A lone tryptophan, with a phenylalanine next to it, marks the site on our target, an acyl carrier protein from Pseudomonadota. Every structure and binding effect we discuss is computed, and none has been measured.

The target: MRNDNGDMPSKDQVIETVLDILVRITGLDEREQLSGATNPAKDLHVDTDDLSVFIAEVERHFHIDAPQVEWFGIDGTIESVSSLVLRHLSK

The starting design, a helical minibinder of 94 residues: SVLERLERAFERAVEEFLEEYGGEVSEEDVRELTERIKEILREKAEKVEKLSEKRIEEVEEGFNLIFELFLESKNVEEVADKFDFGLIVAIYRN

Co-folded model of the target and the binder:
């Protein structure tokens, strides 16, 4: 996905979008307390079913299909998910 | 079962890892990592048992990355958390 300028989105822009997806999927009330450092599973106790939907929606929104091995390489923070997304947007 | 297959595959991978890198790592930490990986698999057993052959193979390939991450960090909890997240993704893709 590209921003209005046709350029790759910034990491911050991807983070904001990924956080918006998380809030939509989970129904969390406190959007402003979330950041790239947030780990949904560890910090917010988001269960496996909701995490699965979250990741599916992230991939669908950005039109990416990252190799499974890359998902094993990240720690599950919003920043790590966003970095993975950004790496695959140029493909 | 798929759970038993993955546990045995991880144990075989641990044995190979220790043969090559046993002098560079704490065997006690490797044992702790093994128990944490098994706990993660067992926690998600119902969904793990439904994994297709392709997803099982992808999880097994992930074991090699787990050992690379452990060599770098020497941190059992950090590596186990990464495996946990990757397993969730494999389950969703199934």
């Amino acid at each position: 996905m590209r921003n209005d300028n046709g350029d790759m989105p910034s990491k911050d822009q991807v983070i904001e979008t990924v956080l918006d997806i998380l809030v939509r999927i989970t129904g969390l009330d406190e959007r402003e307390q979330l950041s790239g450092a947030t780990n949904p599973a560890k910090d917010l106790h988001v269960d496996t079913d909701d995490l699965s939907v979250f990741i599916a929606e992230v991939e669908r929104h950005f039109h990416i299909d990252a190799p499974q091995v890359e998902w094993f390489g990240i720690d599950g923070t919003i920043e790590s998910v966003s970095s993975l997304v950004l790496r695959h947007l140029s493909k | 079962s798929v759970l038993e297959r993955l546990e045995r595959a991880f144990e075989r991978a641990v044995e190979e890892f220790l043969e090559e890198y046993g002098g560079e790592v704490s065997e006690e930490d490797v044992r702790e990592l093994t128990e944490r990986i098994k706990e993660i698999l067992r926690e998600k057993a119902e969904k793990v048992e439904k994994l297709s052959e392709k997803r099982i193979e992808e999880v097994e390939e992930g074991f090699n990355l787990i050992f690379e991450l452990f060599l770098e960090s020497k941190n059992v909890e950090e590596v186990a958390d990464k495996f946990d997240f990757g397993l969730i993704v494999a389950i969703y893709r199934n």

The tryptophan is target W71, which lies with I55 and F72 in a hydrophobic patch bordered by the acidic D49, E59 and D65. The binder faces it mainly with its fourth helix. Mutations are always in the binder, and each variant is made from and compared with the incumbent, the best design so far.

Which better describes the variant with K82P, A90S and R93K: a stronger binder than the incumbent, or a weaker one?

Prediction: a weaker one. In the incumbent, K82 rests on target I74 and D75, A90 grazes Q68, and R93 forms salt bridges with target E59 and D65 and a hydrogen bond to the A66 backbone. The variant has no reliable pose. Proline may disturb the helix, and lysine may not reproduce arginine's network.

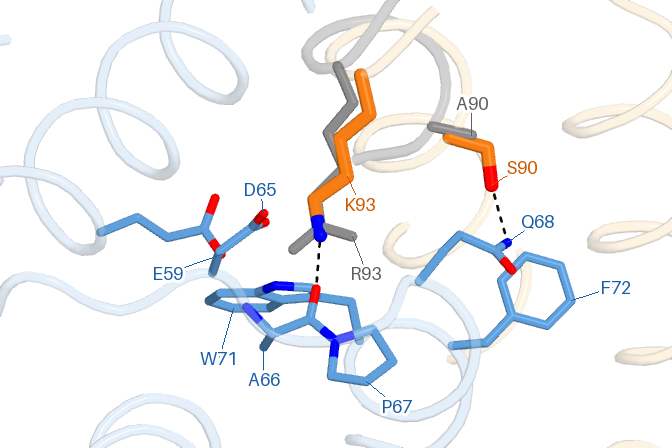
R93K and A90S near target E59, D65 and Q68, with old side chains gray, new ones orange and target residues blue. Throughout, dashed lines are the polar contacts of just the one model drawn; the text follows the consensus of the predictions, so the two can differ.

Do K47I, Y92H and R93Q affect how the binder holds the target?

Prediction: they seem to, and binding weakens. The binder's K47, in helix 2, pairs with target D49, while its Y92 lies on target S52, I55 and A56 and hydrogen-bonds to E59. The new pose is uncertain, but removing positive charges opposite acids is a plausible cost.

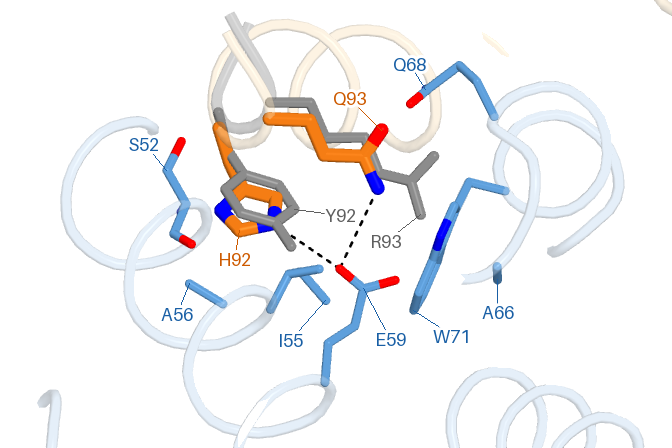
Y92H and R93Q near target S52, I55, A56 and E59.

Do F85Y, L87F and R93L leave binding intact?

Prediction: no, they impair it severely. The binder's F85 nestles among target I55, W71, I74 and G76, and its L87 only brushes F72. With no dependable pose, we can only suspect that a hydroxyl suits that greasy pocket poorly, or that R93's salt bridges are missed.

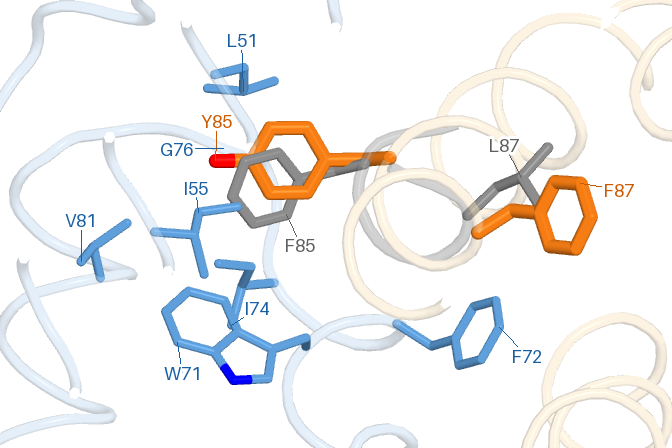
F85Y and L87F near target I55, W71, F72 and I74.

Would I regret ordering K47R, F85W and G86E together?

Prediction: probably, since binding gets much worse. The binder's G86 comes close enough to target Q68 for a backbone hydrogen bond. Glutamate there and tryptophan at 85 both add bulk, so crowding is possible, though the complex is too uncertain to show it.

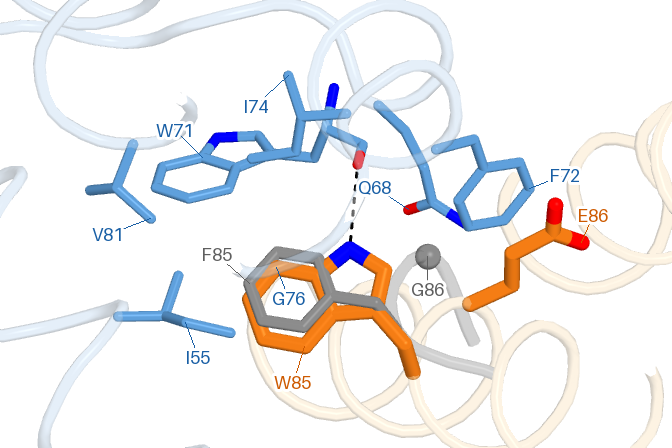
F85W and G86E near target Q68, W71 and I74.

Is binding tighter or looser after A45R?

Prediction: neither, really. Neither alanine nor arginine at this helix 2 position keeps a steady contact with the target. The binder's A90 settles against target Q68 without evident benefit, and the starting design remains the incumbent.

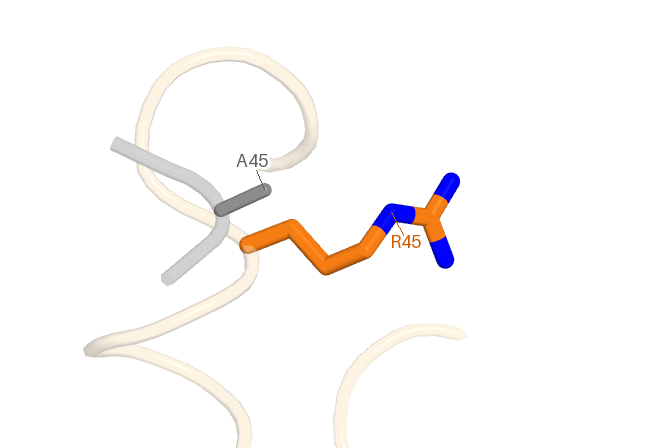
A45R, with no target residue close enough to be drawn.

Which way does affinity move with K47S, F85Y and G86N?

Prediction: downward. Serine cannot keep the salt bridge to target D49, and the residues facing target W71 and Q68 both grow. No trustworthy pose emerges, so any of these could be responsible.

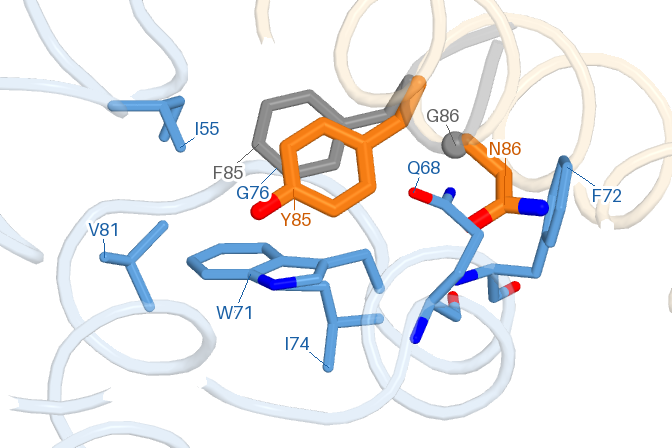
F85Y and G86N near target Q68 and W71, with the variant laid onto the incumbent's pose.

Do L69N, V89I and A90E make a stronger binder or a weaker one?

Prediction: a weaker one. The binder's V89 sits against target I55 and W71, while its L69 and A90 skim F72 and Q68 respectively. The variant's placement is unclear, but glutamate may be unwelcome near an already acidic surface.

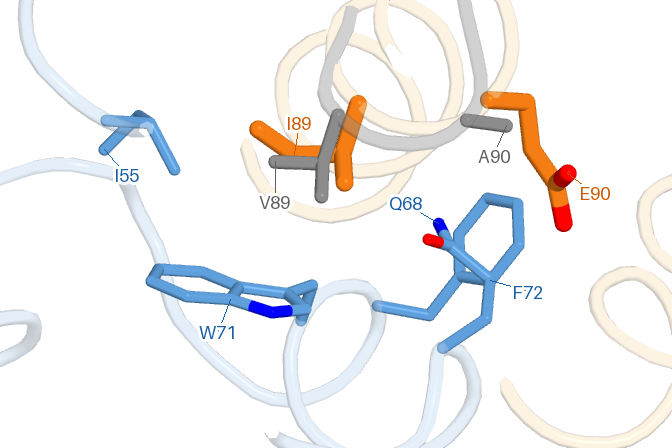
V89I and A90E near target I55, Q68 and W71.

Tell me whether K44H, K47R and G62F affect binding.

Prediction: they seem to weaken it. The binder's K44 and G62 make only glancing contact with target T48 and F72, and arginine keeps the charge at 47. A ring replacing glycine might not fit, but there is no firm pose to check.

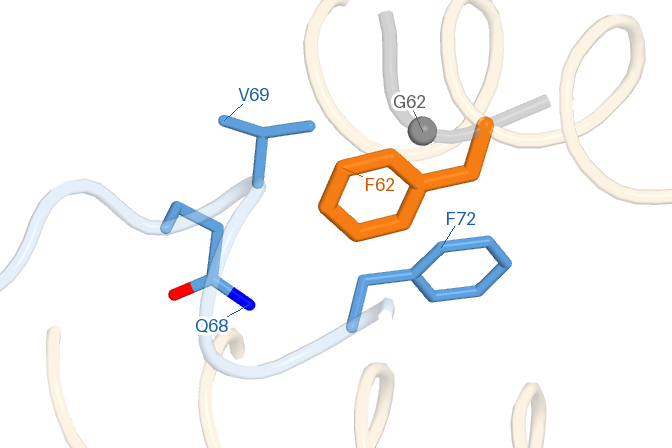
G62F near target Q68, V69 and F72.

Does binding survive K47Y, K82N and R93N intact?

Prediction: no, it suffers. The binder gives up positive charges facing target D49, D75, E59 and D65 all at once. Its pose is unresolved, and we cannot separate the effects.

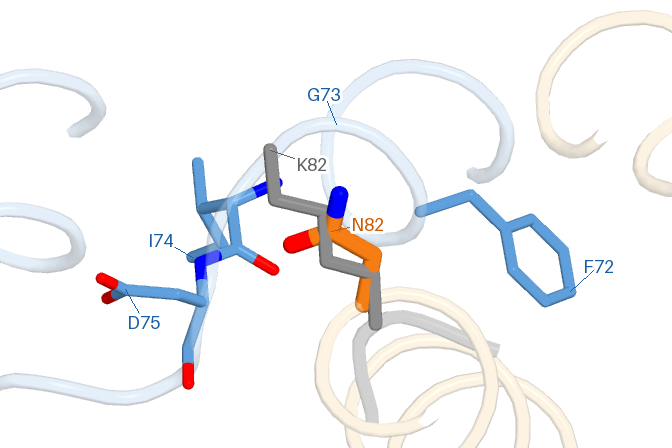
K82N near target F72, G73, I74 and D75.

Is G86F something I'd regret ordering?

Prediction: probably, as binding gets worse. This time the glycine changes alone, and no convincing pose remains. A large ring may block the close backbone approach to target Q68.

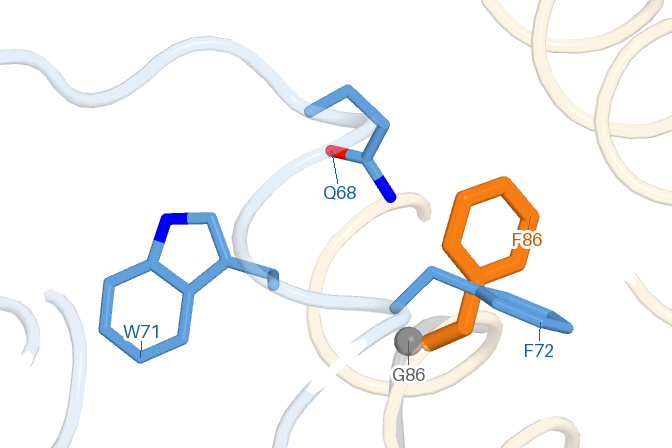
G86F near target Q68, W71 and F72.

Tighter or looser, then, after G86A?

Prediction: looser. Even a methyl group leaves the pose in doubt. Together with the phenylalanine result, this suggests that there is no room for a side chain where the helix meets target Q68.

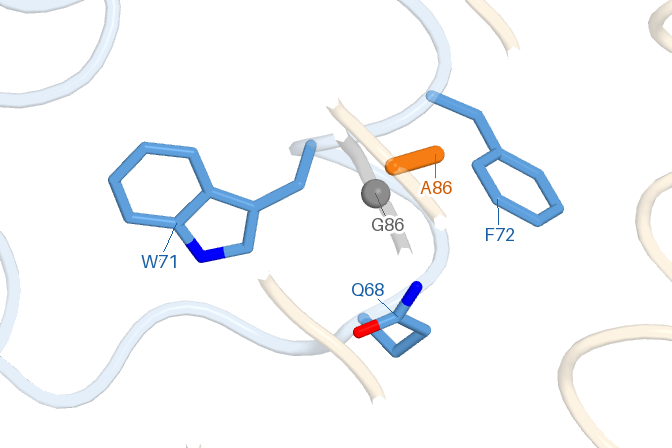
G86A near target Q68, W71 and F72.

In which direction does L87I move affinity?

Prediction: downward. The leucine has only a faint contact with target F72, and the variant cannot be placed reliably, so contacts do not explain this. Isoleucine's branch near the backbone may upset the binder's own packing.

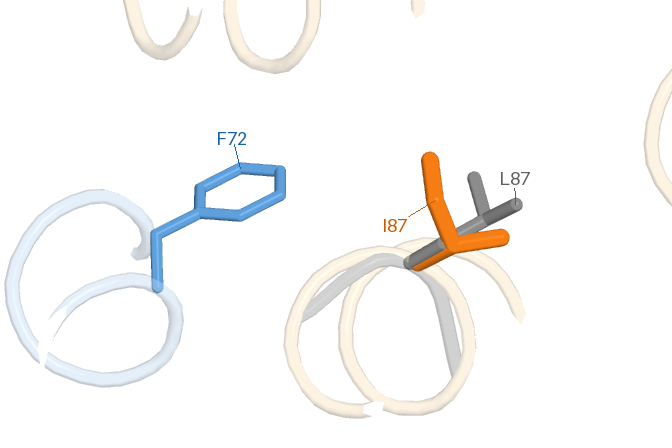
L87I beside target F72.

Is the variant with K82N alone stronger or weaker than the incumbent?

Prediction: stronger. Where lysine rests on target I74 and D75, asparagine lightly touches W71, F72, I74 and D75. These slight contacts do not explain the gain, though a short polar side chain may fit this loop better. K82N joins the incumbent, and its earlier loss in combination presumably comes from its companions.

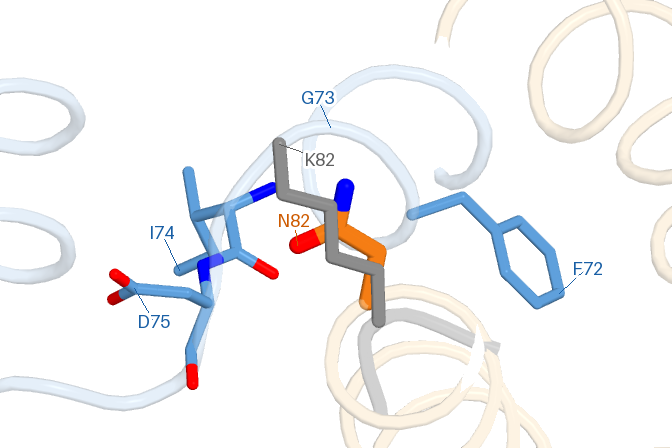
K82N beside target F72, G73, I74 and D75.

Do S73T, E78N and R93H make a difference to binding?

Prediction: they seem to, and it weakens. Binder position 73 stays clear of the target, and N78 just grazes target K42. H93 hydrogen-bonds to target E59 and Q68 but loses arginine's salt bridges and its bond to the A66 backbone. That trade probably outweighs new packing by binder N82 on D75 and A90 on Q68.

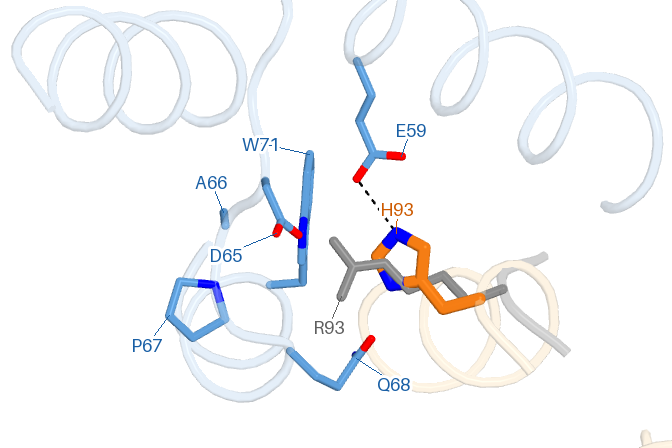
R93H near target E59, D65, A66 and Q68.

Do K47Y, L65E and A90V leave binding intact?

Prediction: yes, and they improve it greatly. Y47 replaces the salt bridge with a hydrogen bond to target D49 and packs against T48 and D49. The binder's E65 lies on target V69 and F72, as leucine does. V90 turns alanine's light touch into packing on target Q68 and F72.

The binder's V89 also gains target Q68 but loses I55, while binder V59 leaves F72 and I88 leaves T48. Fuller packing at 47 and 90 may explain the gain, but no mutation is isolated. All three enter the incumbent.

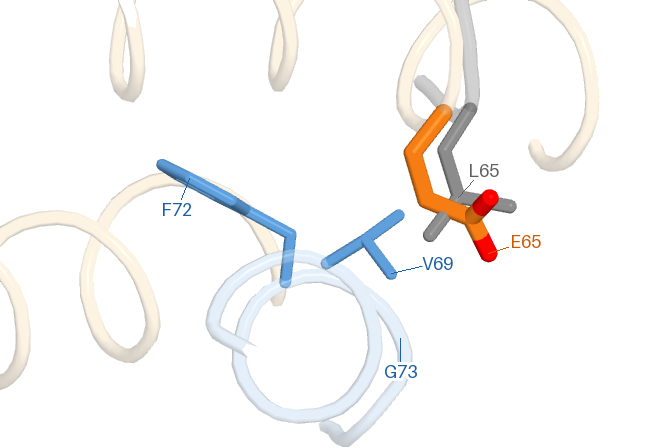
L65E near target V69, F72 and G73.

Would I regret ordering E58Y, L87E and R93Y?

Prediction: probably, because binding gets far worse. The binder's E58 leans on target Q68, its L87 becomes charged beside target F72, and R93's salt bridges go. Each is a plausible cost, and no credible pose helps us choose.

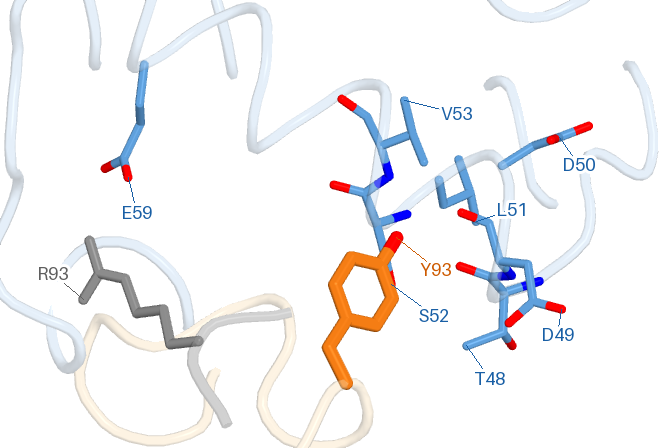
R93Y with target D49, S52 and E59, the variant laid onto the incumbent's pose.

Tighter or looser with Y92W?

Prediction: far looser. Tryptophan keeps target S52 and A56 but loses I55 and E59, including the hydrogen bond to E59. The binder's V89 regains I55, evidently without compensating. Tyrosine's shape and hydroxyl seem to suit a spot where hydrophobic surface meets an acid.

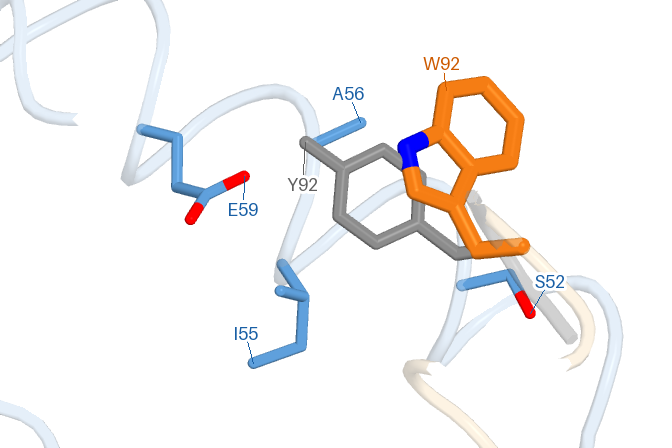
Y92W near target S52, I55, A56 and E59.

Where does affinity go with F83L, Y92F and R93Q?

Prediction: sharply downward. Leucine replaces the binder ring that lies against target F72, while the other mutations remove the hydroxyl and the charge that engage target E59. The pose is uncertain, so the blame stays unassigned.

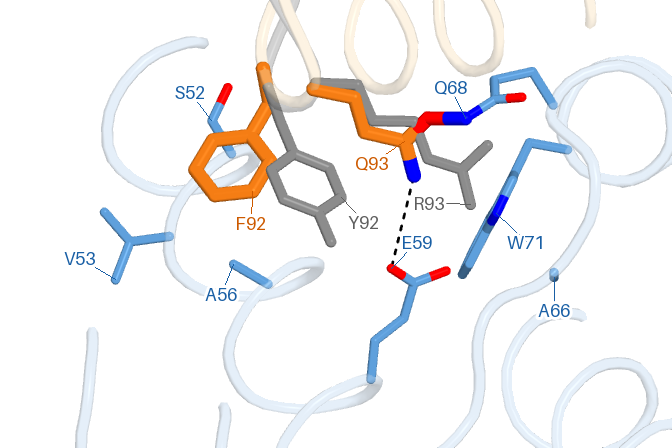
Y92F and R93Q near target A56, E59 and A66.

The best design overall carries K47Y, L65E, K82N and A90V. It is predicted to bind far better than the start, with a confidently modelled interface.

Its sequence: SVLERLERAFERAVEEFLEEYGGEVSEEDVRELTERIKEILREKAEYVEKLSEKRIEEVEEGFNEIFELFLESKNVEEVADNFDFGLIVVIYRN

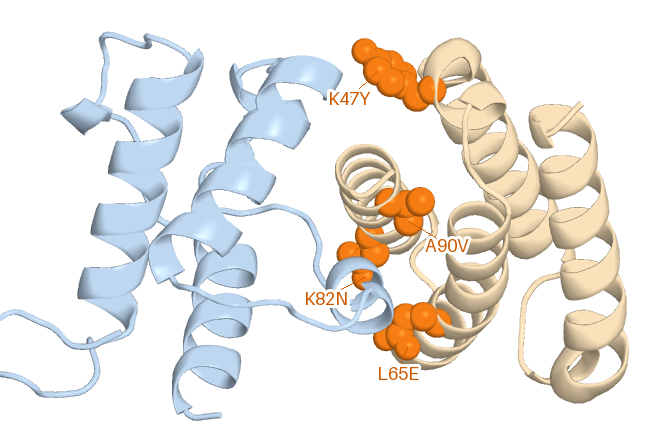
The final complex, with the target pale blue, the binder pale orange and side chains that differ from the start as orange spheres.

So what does this target want? The predictions favor a hydrophobic face on the binder's fourth helix: F85 among target I55, W71 and I74, F83 on F72, I88 on L51, V89 on W71, and V90 on Q68 and F72. Within it they favor glycine at 86, whose backbone bonds to target Q68, and leucine over isoleucine at 87.

Around that face, they favor polar partners. The binder's Y92 hydrogen-bonds to target E59, and its R93 reaches target E59, D65 and the A66 backbone. In the final model, binder N82 hydrogen-bonds to the target's D75 backbone, and binder E77 and D81 pair with target K42. Y47, E65 and V90 are supported only as a set.

The modelled results argue against adding a side chain at 86 or putting tryptophan at 92. Every variant that enlarges F85 or replaces R93 also fares worse, always alongside other mutations, so keeping both is the course the predictions favor.